# Substitutions in a helical minibinder against XkdM

The target was the Clostridium XkdM protein of the phage-like element PBSX, possibly a single domain of it: MAVNTNQILNGKGGNTWFNNSKLATVKKMNAKVTGDFEDENFCGDPATYTIYNGWGGEGSVTIKPTNSEIWSTLCKAYKDGTMPDIKIVTSLQRNDGKAERVALKNVVFTEFDIVNFEAKTAVEREFPFKFSDFEVLEEIA

The starting minibinder had 77 residues: GLAEEYKRVLEKFIELGKLIKEKSERIYRVHEFLLNGAKEQYKEIERGELSEEDTKTFIETLQDAYEFFKRQYEALN

Modelled complex:
Amino acid sequence: MAVNTNQILNGKGGNTWFNNSKLATVKKMNAKVTGDFEDENFCGDPATYTIYNGWGGEGSVTIKPTNSEIWSTLCKAYKDGTMPDIKIVTSLQRNDGKAERVALKNVVFTEFDIVNFEAKTAVEREFPFKFSDFEVLEEIA
Amino acid sequence: GLAEEYKRVLEKFIELGKLIKEKSERIYRVHEFLLNGAKEQYKEIERGELSEEDTKTFIETLQDAYEFFKRQYEALN
Repeated sequence: MAVNTNQILNGKGGNTWFNNSKLATVKKMNAKVTGDFEDENFCGDPATYTIYNGWGGEGSVTIKPTNSEIWSTLCKAYKDGTMPDIKIVTSLQRNDGKAERVALKNVVFTEFDIVNFEAKTAVEREFPFKFSDFEVLEEIA
Repeated sequence: GLAEEYKRVLEKFIELGKLIKEKSERIYRVHEFLLNGAKEQYKEIERGELSEEDTKTFIETLQDAYEFFKRQYEALN
């Protein structure tokens, strides 16, 4: 079995957008769908059944900021209560130009650091979020 | 084509921003952040740097943002 290294997905070629705004310095991006399951047992049946009750989405984006725009916007949105629904579009690309692409919808940023720095390290900002819908925009066959 | 469609939505978004700015600096600052991203994205579309499918997705995204801020503006009146 041979693996063509041009067909391996990697994060180096990935792009992330907040709505129409491309994020220039994304260091890490993750998003996870977690199912809500409940175990059930019934009289006279020794088996345990697992019941699906829905799902939730959460993730985080980490950037090396070149300016304060995202941080400042969140500060204002939190203080003023003006929180637009955000769509995050993200992609992972292969070196042959094909990509997996996902839109995360109804994104809510649930926290952020007002102040966070460490001596001798570049400043990074992490923005945890939750989402309630997603759409797969492109798949690799 | 799609670049012209994106431009039409962008122009509506710009004009809405002017109306919002007259009534609420608070809401305008959030609108302005998204507008700046859309202006840069339009340049990418003109340069042919986005696929047709991505461009359609971003047109939708800009239209949804427009509808959100339109509702915010109407609530100010």

The site spanned a target helix bearing I70, T73 and D80, strands bearing K87, V89 and R101, and loops around W17, N20 and P84. Binder helix 2 lay against the target helix and loops, while helix 3 met the strands and loops. All structures and binding effects were computed rather than measured. Each step was compared with the template, meaning the best design up to that point.

## Step 1: E53V/F58W/T61G

Predicted affinity fell sharply with E53V/F58W/T61G, all in helix 3. In the template, F58 rested against target W17 and V89, T61 touched target N19 and hydrogen-bonded to target K87, and E53 only grazed the site. The variant could not be placed reliably. Tryptophan may have been too large, and glycine removes a side chain while weakening helices, but their effects were not separated.

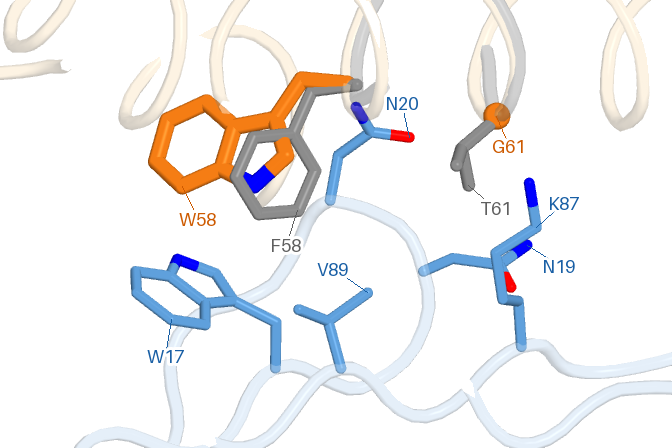
F58W and T61G overlaid on the template pose near target W17, K87 and V89, with old side chains gray, new ones orange and target residues blue. The close-ups each come from a single predicted structure, whose polar contacts are dashed; the description keeps to bonds found in a majority of the models.

## Step 2: D54R

D54R came out far behind in the prediction. The helix 3 aspartate had formed a salt bridge with target R101, and the variant had no dependable pose. In this background, replacing that attraction with two neighboring positive charges was the likely cost.

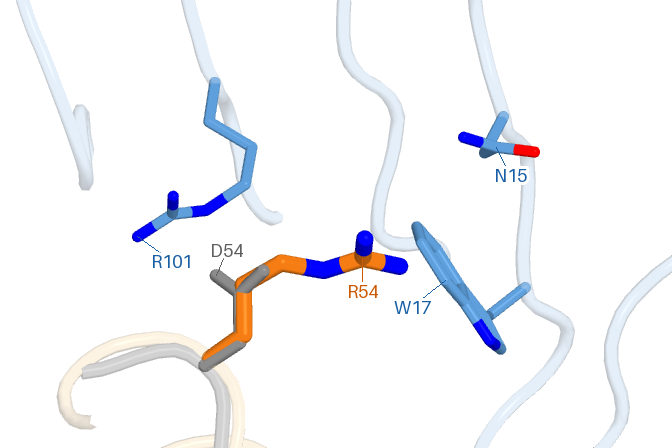
D54R superimposed on the template pose beside target W17 and R101.

## Step 3: F58Q

F58Q was expected to hurt binding badly. No convincing complex emerged. Glutamine could in principle keep the backbone hydrogen bond to target N20, so the loss more plausibly came from removing the phenyl ring that covered nonpolar target W17 and V89.

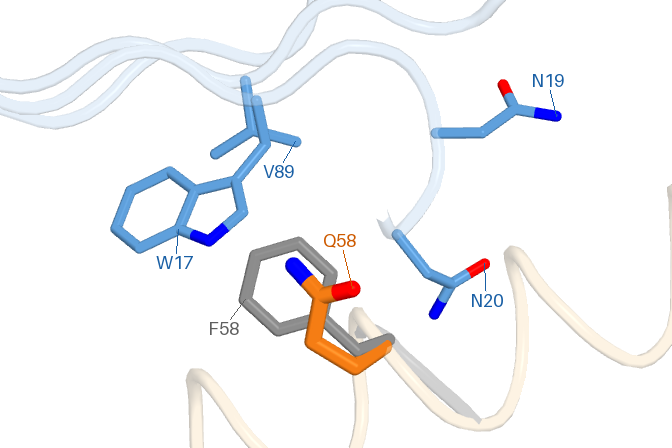
F58Q laid onto the template pose near target W17, N20 and V89.

## Step 4: T61Q

With T61Q, predicted affinity decreased greatly. Threonine had fitted against target N19 and K87, offering both a methyl group and a hydrogen-bonding hydroxyl close to the helix. Glutamine may have been too long for that space, although the variant's placement was too uncertain to tell.

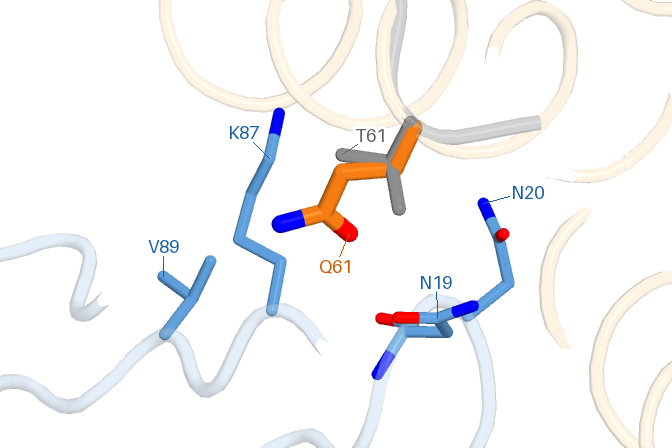
T61Q overlaid on the template pose beside target N19 and K87.

## Step 5: T57F

Predicted affinity rose with T57F, which was carried into the template. This helix 3 threonine had scarcely reached target K87, V89 and L137, whereas phenylalanine packed against them and target A103. The ring probably helped by burying a nonpolar patch on the strands, including the hydrocarbon part of the lysine.

Elsewhere, binder F33 gained contact with target S21, and binder D54 came near the like-charged target E138. Binder R29 and V30 lost their packing against target K76 and P84, respectively.

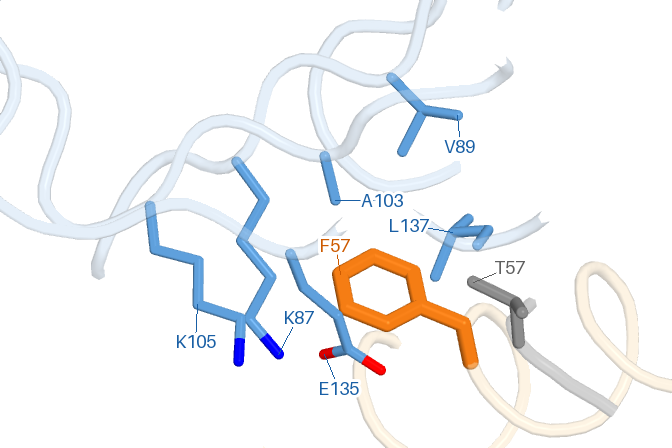
T57F among target K87, V89, A103 and L137.

## Step 6: E44D/F57I/F58W

E44D/F57I/F58W finished far behind the template in the prediction. E44 in helix 2 had formed a salt bridge with target K22, while the two phenylalanines covered the surface around target V89. Shorter reach at 44 and 57 or extra bulk at 58 could each have contributed, and there was no trustworthy pose to distinguish them.

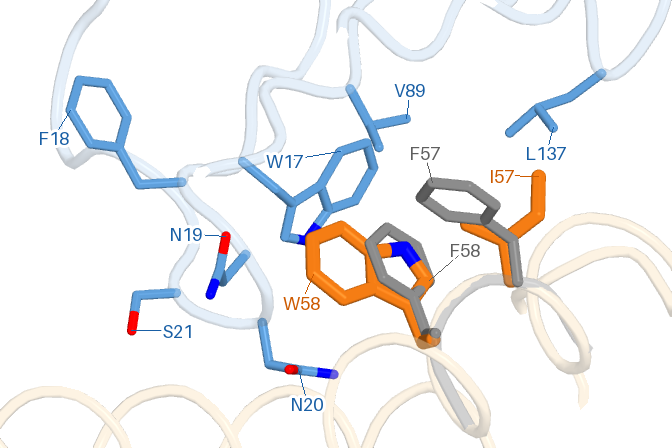
F57I and F58W superimposed on the template pose near target W17, V89 and L137.

## Step 7: L62T

L62T brought a large decrease in predicted affinity. The helix 3 leucine had packed against target N20, and threonine hydrogen-bonded to it instead. However, binder F58 lost its backbone hydrogen bond to that asparagine, and binder E44 lost its salt bridge to target K22. The new bond, along with added helix 2 contacts to target K76 and N19, apparently could not make up for these losses.

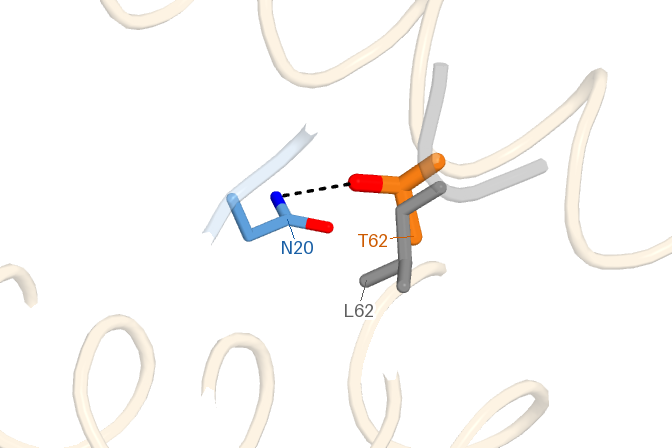
L62T beside target N20.

## Step 8: F33S/G37H/F68L

Predicted affinity fell steeply for F33S/G37H/F68L. In helix 2, F33 had lain against target S21, E69, I70 and T73, with G37 just meeting target N20 and S21. In helix 3, F68 had covered target T82, M83 and P84. The variant lacked a reliable pose, perhaps because it lost two aromatic rings while adding bulk where the helix passed close to the target.

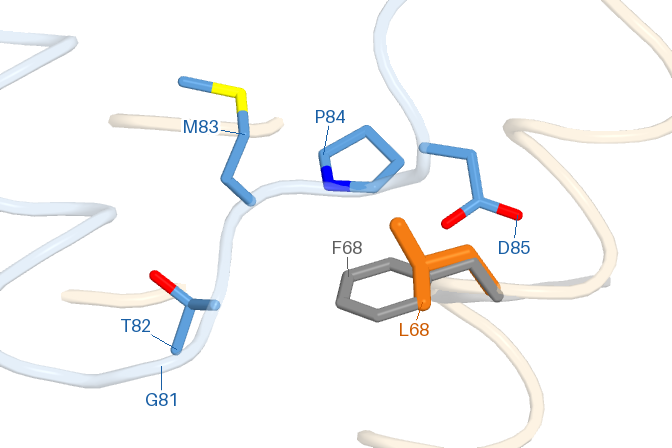
F68L laid onto the template pose near target T82, M83 and P84.

## Step 9: L34Q/Q41N/E53K

The combination L34Q/Q41N/E53K was expected to hurt substantially. In helix 2, L34 had contacted target P84 and Q41 had hydrogen-bonded to target N20. E53 had sat near target E138, where lysine should be the better charge match. Any such benefit may have been outweighed by polarity at 34 or a shorter amide at 41, but the new contacts could not be established.

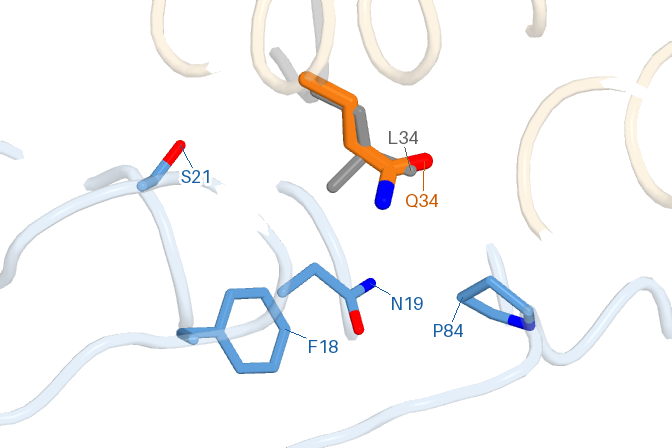
L34Q near target F18, N19, S21 and P84.

## Step 10: G37A

G37A added only a methyl group, yet predicted affinity decreased sharply. Alanine pressed against target N20 and S21, which glycine had only brushed. Binder L62 lost contact with target N20 and the salt bridge from binder E44 disappeared, although binder R29 and V30 regained their earlier packing. The methyl may have acted as a wedge between helix 2 and the target loop.

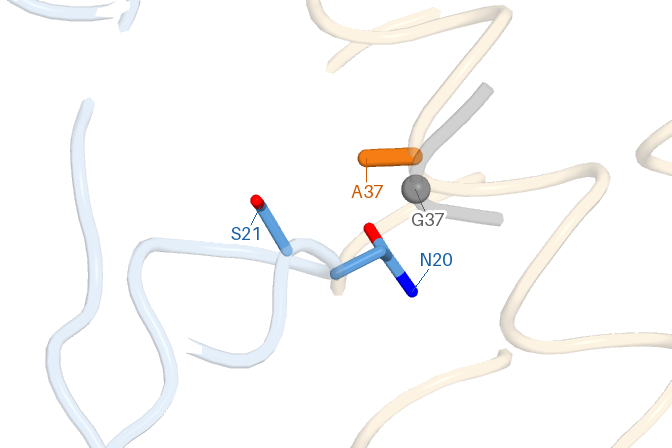
G37A beside target N20 and S21.

## Step 11: E53K/D54R/A65N

E53K/D54R/A65N came out ahead in the prediction, and all three joined T57F in the template. Both acidic residues had been near target E138. Now R54 formed a salt bridge with it, while K53 hydrogen-bonded to the backbone of target V136 and lay against target L137. Farther along helix 3, N65 reached target P84, where alanine had made no stable contact. Binder V30 also gained contact with target M83.

Better charge pairing around target E138 was a plausible explanation, though R54 remained close to the positive target R101. Since D54R alone had fared poorly in step 2, its effect may have depended on K53, F57 or N65. No single substitution could be credited.

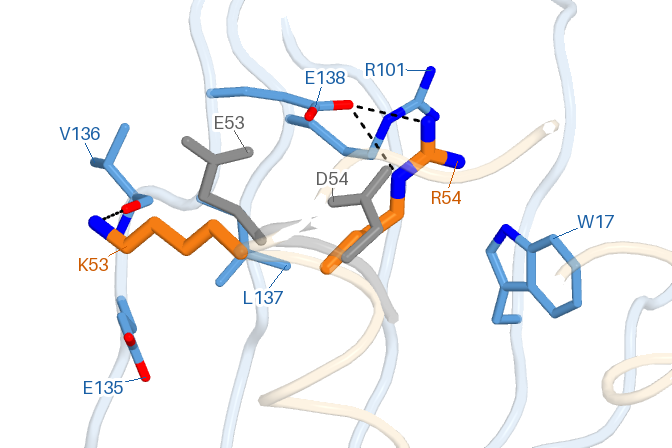
E53K and D54R near target R101, V136, L137 and E138.

## Step 12: G37R/R54S/F58V

The prediction put G37R/R54S/F58V far behind. With no credible pose, the reasons could only be inferred. Arginine at 37 probably crowded target N20 and S21, serine could not keep the salt bridge to target E138, and valine offered less surface to target W17 and V89.

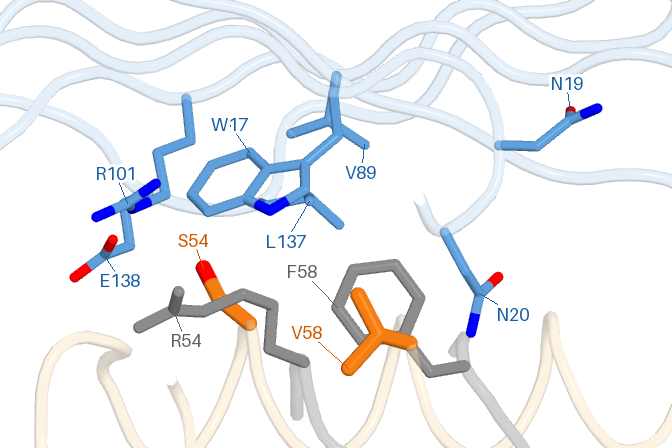
R54S and F58V overlaid on the template pose near target W17, V89, R101 and E138.

## Step 13: A38S/F58Y/Q72L

Predicted affinity fell a long way with A38S/F58Y/Q72L, and the binder adopted a different pose. Y58 made no lasting contact, giving up the phenylalanine's place on target W17 and V89. S38 in helix 2 hydrogen-bonded to target N20, which alanine had only skimmed. Position 72 in helix 3 moved from the edge of target G81 to pack against target T5, I8 and L9. The tyrosine hydroxyl may have fitted the original site poorly, but the cause of the shift was not isolated.

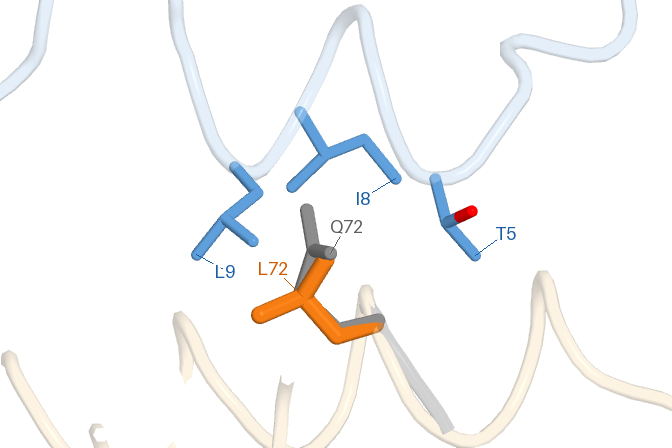
Q72L near target T5, I8 and L9, with the old binder laid onto the new pose.

## Step 14: Q41R/L50V/L62S

Q41R/L50V/L62S was expected to hurt greatly. Q41 and L62 had both contacted target N20, while the binder's loop residue L50 lightly touched target W17. The variant's position was unresolved, but a long cation at 41 and a small polar group at 62 plausibly disrupted the fit around that asparagine.

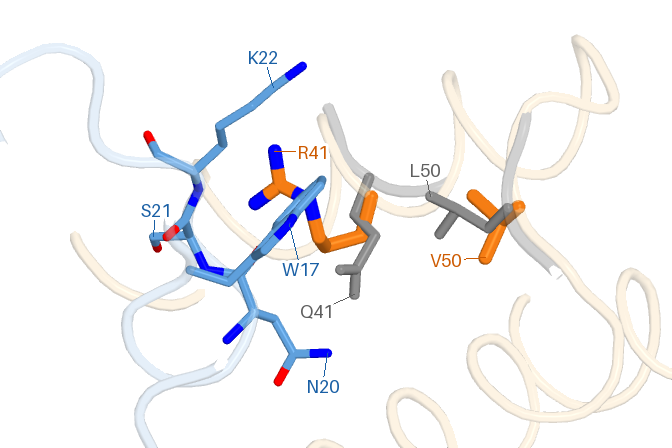
Q41R and L50V superimposed on the template pose near target W17, N20 and K22.

## Step 15: F33Y/G37N/F68D

A large fall in predicted affinity followed F33Y/G37N/F68D. In this template, F33 contacted target S21, L23, I70 and L74, and F68 still covered target M83 and P84. No firm pose was obtained. A hydroxyl and a carboxylate would be costly to bury on these largely nonpolar surfaces, and asparagine at 37 may have crowded the target loop.

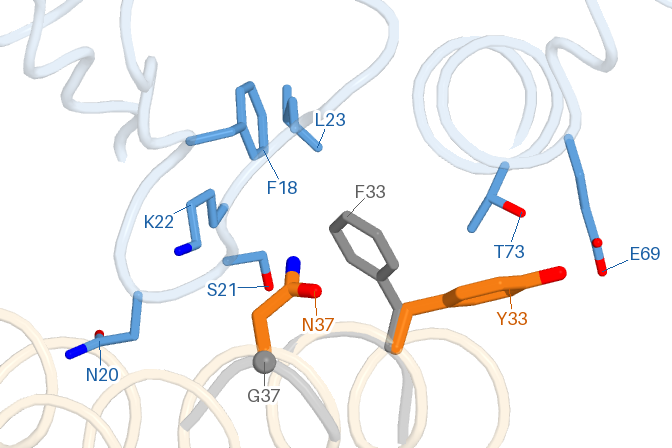
F33Y and G37N laid onto the template pose near target N20, S21, L23 and T73.

## Step 16: L34Y

L34Y came out far behind in the prediction. Leucine had rested on target P84, whereas tyrosine contacted target F18 and N19. Binder V30 exchanged target A77 and M83 for K76, and binder F33 touched target E69 but lost its backbone hydrogen bond to target S21. The larger ring seemed to have displaced helix 2.

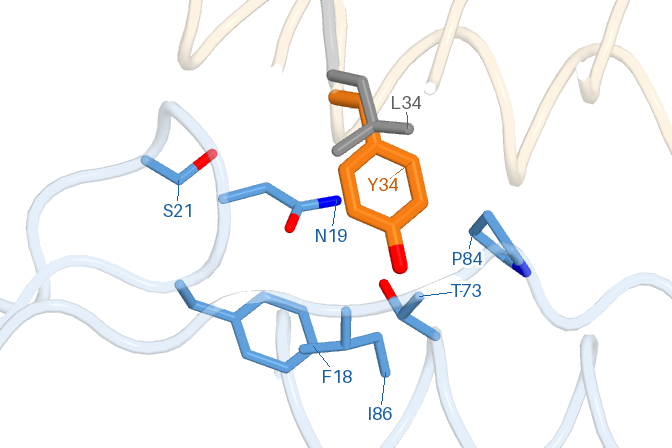
L34Y among target F18, N19 and P84.

## The design carrying E53K/D54R/T57F/A65N

The best design came from step 11, with predicted affinity far above that of the start: GLAEEYKRVLEKFIELGKLIKEKSERIYRVHEFLLNGAKEQYKEIERGELSEKRTKFFIETLQDNYEFFKRQYEALN

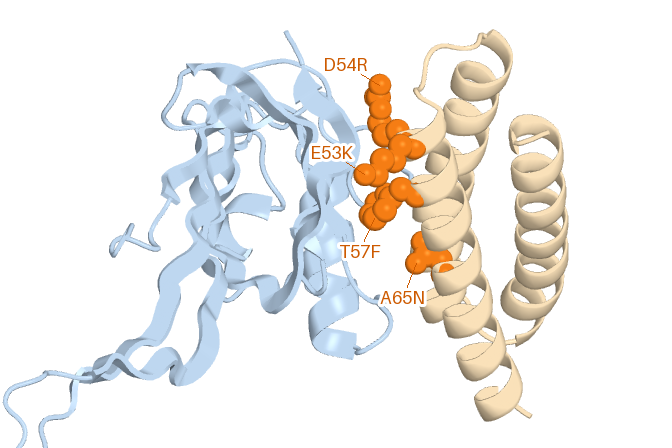
The final complex, with the target pale blue, the binder pale orange and the side chains of E53K/D54R/T57F/A65N as orange spheres.

## What this target wants from a binder

The predictions favored phenylalanines at binder positions 57 and 58, covering target V89, A103, L137 and W17. Single substitutions supported both. Binder F33 against the target helix and F68 against the target's M83–P84 loop also appeared to suit nonpolar rings, though they were changed only in combinations.

Around target N19 and N20, the favored fit was close: glycine at binder position 37, a short hydrogen-bonding threonine at 61 and leucine at 62, with Q41 supplying another hydrogen bond. Leucine at 34 suited target P84. Binder K53 and R54 near target E138 were favored as a set with N65, in the presence of F57. Salt bridges from binder R26, E44 and D64 to target D80, K22 and K87, respectively, completed the charge pairing.

The predictions argued against any added side chain at 37, tyrosine at 34, glutamine at 61, a small polar residue at 62, replacing F58, or reversing the charge at 54 alone. New contacts did not rescue variants that gave up the established fit around target N20 and S21.